# Side-chain changes in a minibinder against KhpA

The starting design is a helical minibinder of 86 residues. Its target is the RNA-binding protein KhpA from Katanobacteria, possibly represented here by a single domain.

Target sequence: MKEFIEYLIKQIVTRPEEVQVTDTFNEVDNTYNYRVTVSQDDMGLVIGKEGRTIKSIRALTRAKAIKDGVRINLELAEPEGKTEDADL

Starting design: SEAARVEGLLNTAPDLSNGLRDIAIKEKKEKGLAAAEKRLKKEQREVTDAFVHIVSIKSSAKAAERVRNELEAQEKENIAALRAAQ

Predicted structure:
């Protein structure tokens, strides 16, 4: 899953060398939390107009989570501090 | 290159769609064909639209159209497989 998220983000950004994806596991809700960091200049590209790009990334990661039988949460961009859930 | 990027994305997409199909086959046994088909159609369309969007960011409109056409063909194949499954 981590490598898949990295792959998708790297298809979008101008500075792929600054892409970092960290994972943690929450035993309380059995959810893998993925936190994506990109260069500040790429934040707008990853979000996209009206969030269309990040919504597309979330849809693909959700489909892979369903296939792999896992629960995931995908967070983007440390500067905004937002957390969003992806639930099966 | 654009061709290599598009090919990489096209190698990834069938794995997701086939996984959704396999889950739908299980759902058919529990909830019937109509429910399973409705969900699979919706989920595959979301995957297709998402891949096409990601391709379109750094690729030509022609490349994005190729990706859509190939993924829509995959959707139809998986619906047929769901209907045929026992």
């Amino acid at each position: 899953m981590k490598e898949f998220i990295e792959y998708l983000i790297k298809q979008i950004v101008t500075r792929p060398e600054e892409v970092q994806v960290t994972d943690t596991f929450n035993e309380v809700d059995n959810t893998y939390n993925y936190r994506v960091t990109v260069s500040q200049d790429d934040m707008g590209l990853v979000i996209g107009k009206e969030g269309r790009t990040i919504k597309s990334i979330r849809a693909l990661t959700r489909a892979k989570a369903i296939k792999d039988g896992v629960r995931i949460n995908l967070e983007l961009a440390e500067p905004e501090g937002k957390t969003e859930d992806a639930d099966l | 290159s654009e061709a290599a990027r598009v090919e990489g994305l096209l190698n990834t997409a069938p794995d997701l769609s086939n996984g959704l199909r396999d889950i739908a086959i299980k759902e058919k046994k529990e909830k019937g064909l109509a429910a399973a088909e409705k969900r699979l159609k919706k989920e595959q369309r979301e995957v297709t639209d998402a891949f096409v969007h990601i391709v379109s960011i750094k690729s030509s409109a022609k490349a994005a159209e190729r990706v859509r056409n190939e993924l829509e063909a995959q959707e139809k194949e998986n619906i047929a497989a769901l209907r045929a499954a026992q």

All structures and binding outcomes described here are computational estimates, and none has been measured.

The binder lays its first two helices against a largely helical target surface. On helix 1, R5, L9 and T12 meet target Q11, Y7 and F4, while D15, L16 and L20 cover target A63, K64, I66 and K67. On helix 2, E46 forms a salt bridge with target R62, and V47, A50 and F51 surround target L60. Further along, H53 meets target R52 and T53, and I54, I57 and K58 gather around target I12. Each variant is made from the running best, initially this design.

## H53→I

In this binder, H53→I is predicted to leave binding essentially unaltered. Histidine lies against target R52 and T53 and hydrogen-bonds to T53, whereas isoleucine touches target S56 instead. The hydrogen bond appears dispensable, or the new packing makes up for it. The change is not kept.

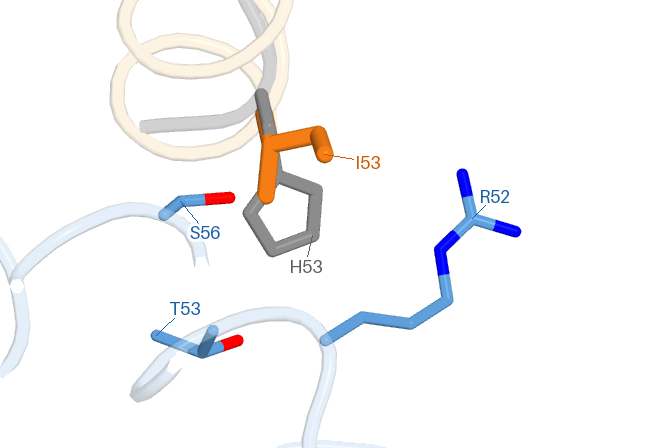
H53→I beside target R52, T53 and S56, with the old side chain in gray, the new one in orange and target residues in blue. Dashes in these pictures mark polar contacts in a single prediction; the text goes by what most predictions agree on, which may be fewer bonds.

## G19→H and I54→F

The prediction suggests that G19→H with I54→F leaves affinity much lower. G19 only grazes target K67, while H19 rests on it and hydrogen-bonds to its backbone. F54 retains the isoleucine's contacts with target I12 and S56 and also reaches target L8, I57 and L60, but binder K58 loses its hydrogen bond to the backbone of target V13. The ring may be too bulky despite its added contacts, although either change could be responsible. Neither is kept.

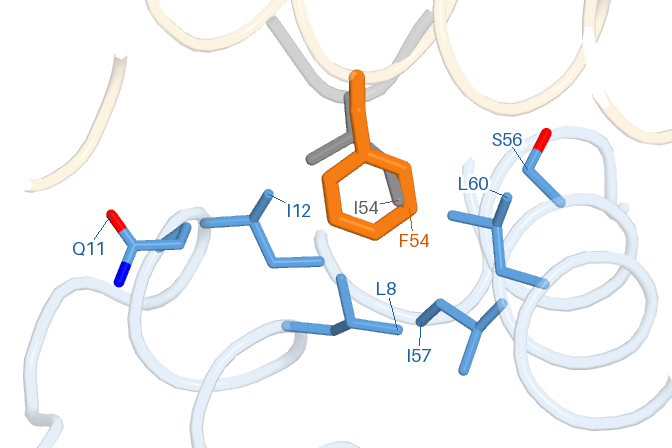
I54→F among target L8, Q11, I12, S56, I57 and L60.

## E72→K

One would expect the E72→K variant to bind about as tightly as the running best. Neither residue makes a lasting target contact from this site on helix 3, which probably explains why the charge reversal is tolerated. E72 stays.

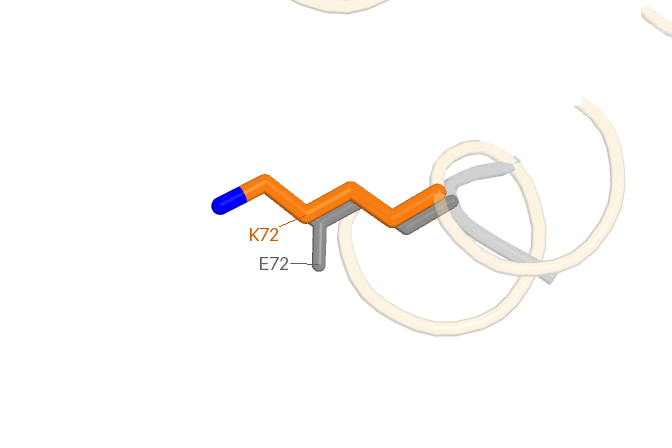
E72→K, with no target residue near enough to draw.

## A81→E

The binder with A81→E should, by computation, bind about as avidly as the running best. This helix 3 position is also out of contact before and after the change, so the added carboxylate has no evident partner on the target. A81 stays.

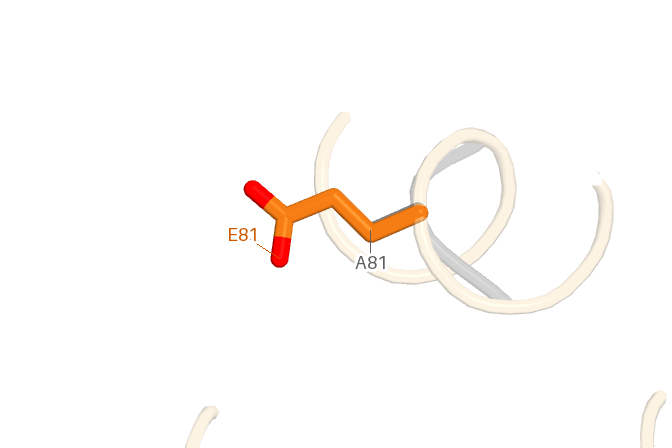
A81→E, with no target residue within drawing range.

## T12→E

As a result of T12→E, predicted affinity is neither appreciably gained nor lost. Both residues lean on target F4, and the methylene groups of glutamate may stand in for the nonpolar part of threonine. The change is not carried forward.

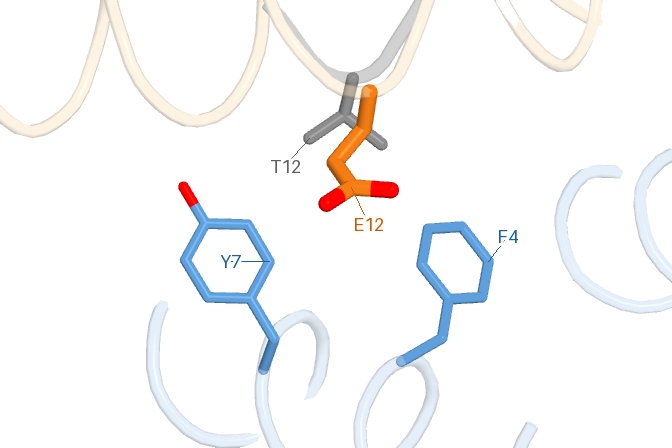
T12→E beside target F4 and Y7.

## L20→G and A50→E

According to the prediction, L20→G with A50→E makes the binder worse at holding the target. Glycine gives up the leucine's contact with target I66. A50 fits against target S56 and L60, whereas E50 only brushes target R52 and S56, and the binder sits differently. Lost hydrophobic packing, a more flexible helix and a charge in a tight site are all plausible causes that this pair cannot separate. Both changes are dropped.

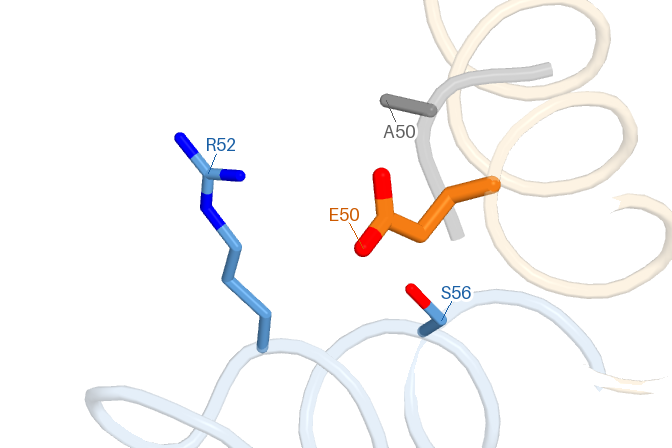
A50→E near target R52 and S56, with the old binder superimposed on the new pose.

## T12→I and H53→D

In this binder, T12→I with H53→D does not noticeably alter modelled binding. Isoleucine adds target Y7 to the existing contact with F4. Aspartate gives up target T53 but forms a salt bridge with target R52 and a hydrogen bond with S56. Elsewhere, binder L16 gains target F4, while L9 and K58 lose their packing against target Y7 and Q11, respectively. These gains and losses may cancel, and the starting design remains the running best.

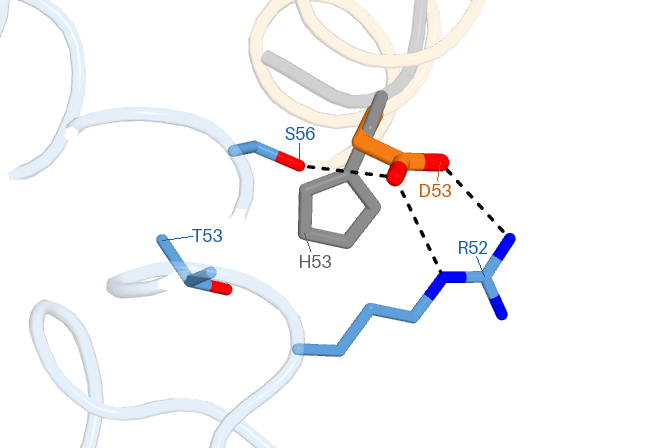
H53→D beside target R52, T53 and S56.

## F51→N and H53→W

It would seem that F51→N with H53→W leaves computed affinity far lower. Originally, F51 covers target L60 and H53 meets target R52 and T53. The variant cannot be placed reliably on the target, so its contacts are unknown. A polar residue facing L60 or a bulky indole at position 53 could each be unfavorable. Neither is kept.

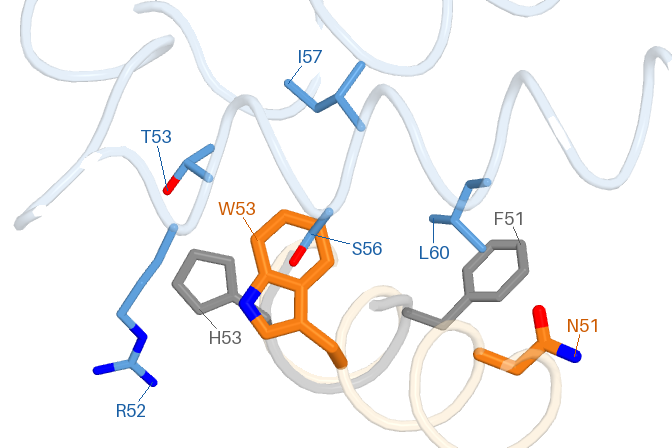
F51→N and H53→W with target R52, T53, S56, I57 and L60.

## I23→V and K29→R

One would expect the variant with I23→V and K29→R to bind more tightly than the running best. I23 scarcely reaches target I66, yet the smaller valine settles against it. Binder L20 gains target A63, while K58 loses its packing against target Q11. Position 29 has no persistent target contact with either residue. Closer seating of helix 1 is a reasonable inference, but neither change is tested alone. Both are carried forward in the new running best.

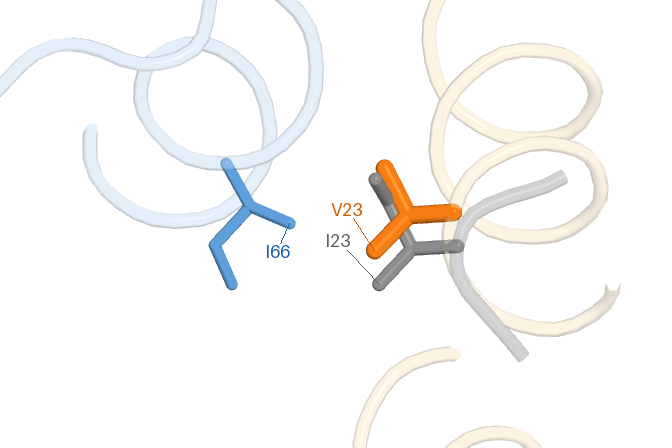
I23→V beside target I66.

## F51→I

The binder with F51→I is predicted to bind more avidly than the running best. Both side chains contact target L60, and binder L9 loses its packing against target Y7, so the contacts do not explain the gain. A compact aliphatic group may simply fit the leucine better than a ring does. I51 joins V23 and R29 in the running best.

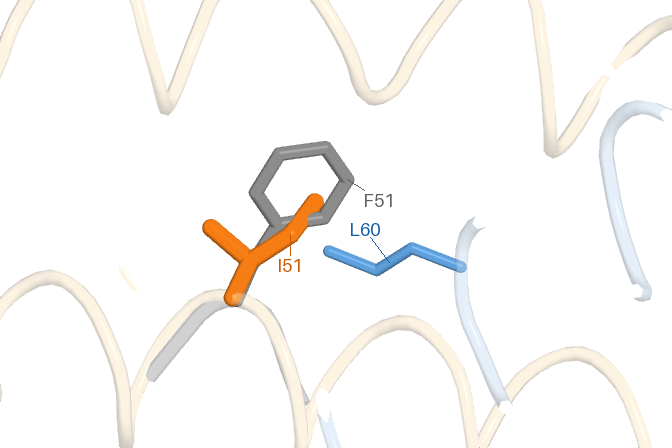
F51→I beside target L60.

## V23→W and A50→H

As a result of V23→W and A50→H, much predicted affinity is lost. Tryptophan still touches target I66. Histidine retains target S56 and L60, adding contact with A59 and a hydrogen bond to S56. However, binder L20 leaves target A63, and E46 loses its salt bridge with target R62. One or both larger residues may prop the surfaces apart. Neither is kept.

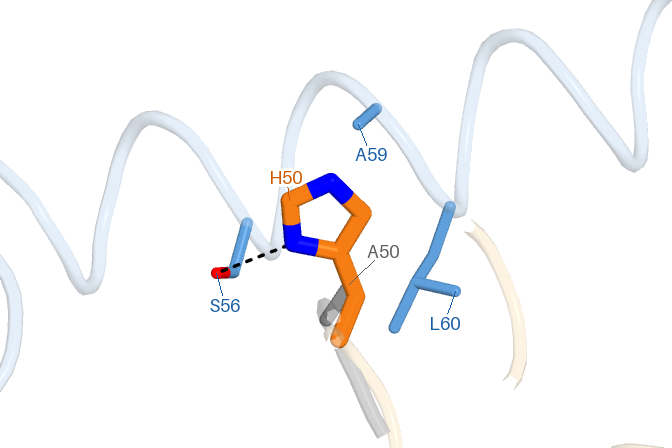
A50→H among target S56, A59 and L60.

## H53→K

According to the prediction, H53→K makes the binder worse at holding the target. Lysine lies along target T53 and S56, without the histidine's contact with target R52 or its hydrogen bond to T53, although binder L9 regains packing against target Y7. Isoleucine loses the same interactions without penalty in the starting design, so a positive charge near R52 is the likelier cause. H53 stays.

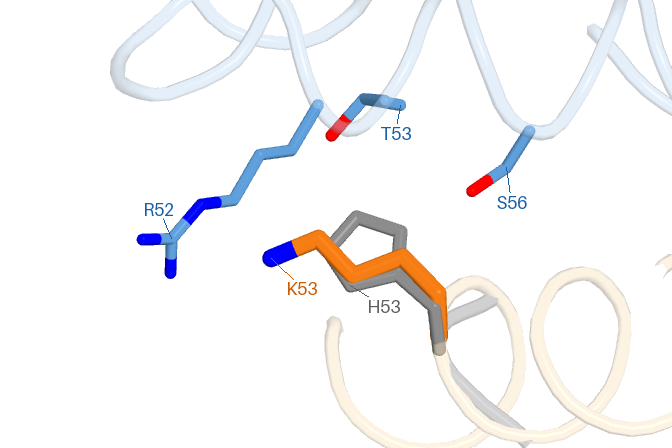
H53→K beside target R52, T53 and S56.

## K42→R

In this binder, K42→R has little effect on predicted binding. Lysine makes no sustained target contact, while arginine brings its positive charge close to target R62. Any repulsion seems minor, perhaps because solvent screens it at the edge of the interface. K42 stays.

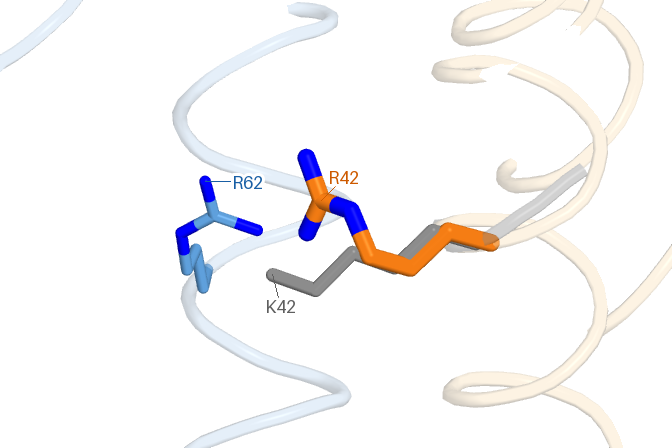
K42→R near target R62.

## T12→S and K38→A

It would seem that T12→S with K38→A leaves modelled affinity much lower. In the running best, T12 touches target F4 and Y7, and K38 has no stable target contact. No dependable arrangement emerges for the variant complex. Losing the threonine methyl group may weaken packing against the aromatic rings, but an effect of K38→A on the binder itself cannot be excluded. Both changes are dropped.

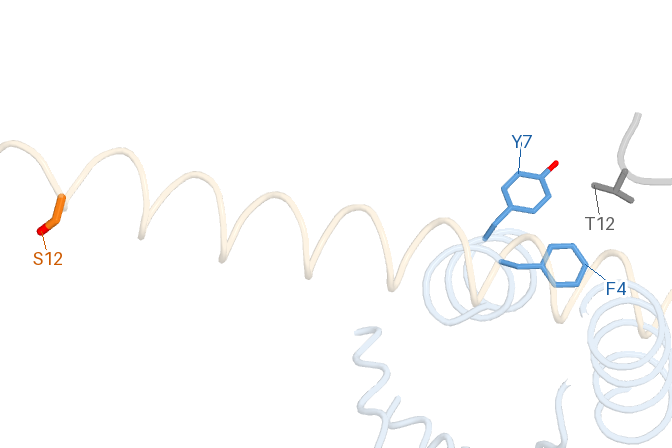
T12→S near target F4 and Y7, with the variant superimposed on the earlier design's pose.

## T12→L

One would expect the T12→L variant to bind about as tightly as the running best. Leucine preserves the contacts with target F4 and Y7, although the backbone hydrogen bonds from binder G8 and L9 to Y7 disappear. Its larger nonpolar surface may offset that loss. T12 stays.

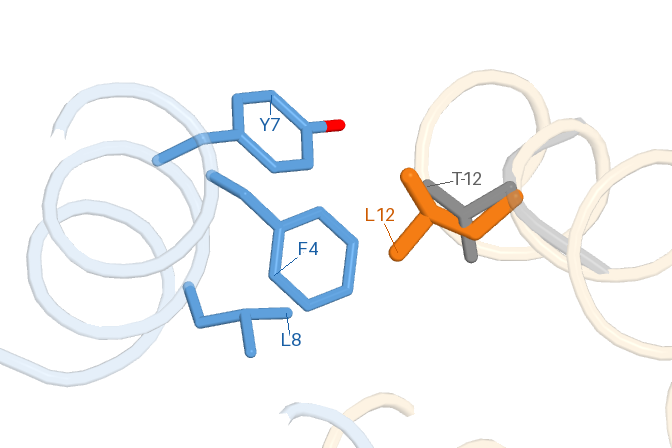
T12→L beside target F4, Y7 and L8.

## L16→P

The binder with L16→P is expected to bind far less avidly than the running best. Leucine spans target F4, A63 and K64, whereas proline holds none of them. The binder shifts: R5 loses its hydrogen bond to the backbone of target Q11, and G8 and L9 lose theirs to target Y7. New contacts from binder K58 and V67 to Q11 evidently do not compensate. Proline probably both removes a hydrophobic anchor and, lacking a backbone NH, disturbs helix 1. L16 stays.

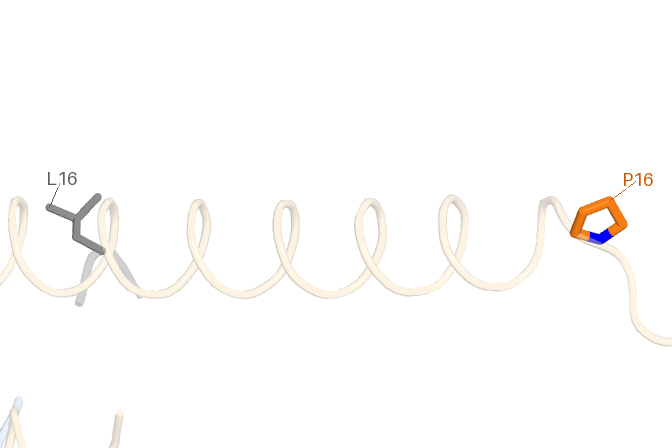
L16→P, with the old binder superimposed on the new pose and no target residue near enough to draw.

## The design with I23→V, K29→R and F51→I

The overall best design carries these three changes. It is predicted to bind far better than the starting design, and its interface is modelled with confidence.

Final design: SEAARVEGLLNTAPDLSNGLRDVAIKEKREKGLAAAEKRLKKEQREVTDAIVHIVSIKSSAKAAERVRNELEAQEKENIAALRAAQ

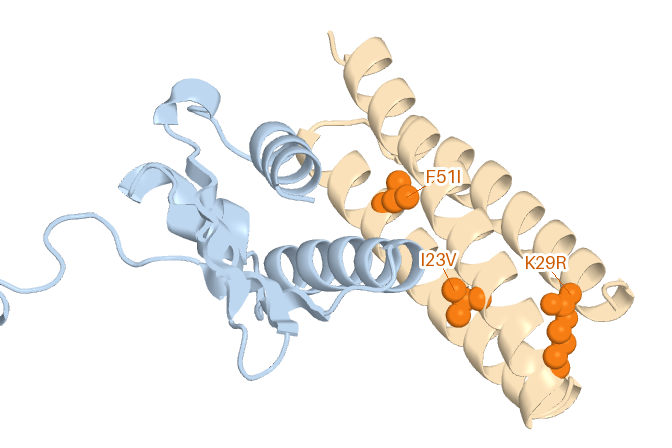
The whole final complex, with the target in pale blue, the binder in pale orange and side chains that differ from the start as orange spheres.

## What KhpA wants from a binder

The predictions favor two helices presenting small to medium nonpolar side chains. On helix 1, L16 bridges target F4, A63 and K64, while L20 and V23 cover target I66. Position 12 seems to need at least threonine's bulk against target F4 and Y7. On helix 2, V47, a small A50 and I51 surround target L60, with isoleucine preferred to phenylalanine at 51, and I54 and I57 cover target I12.

Polar contacts border this core, including E46 with target R62, and R5 and K58 with the target backbone. Position 53 accepts histidine, isoleucine or, alongside T12→I, aspartate, but lysine is disfavored. The changes tried at 42, 72 and 81 make little difference.

The predictions argue against proline at binder position 16. Less certainly, because these changes come in pairs, they also disfavor bulky rings at 23, 50, 53 and 54, a charge at 50, a polar residue at 51, and trimming 12 or 20. A close fit appears to matter more than additional contacts.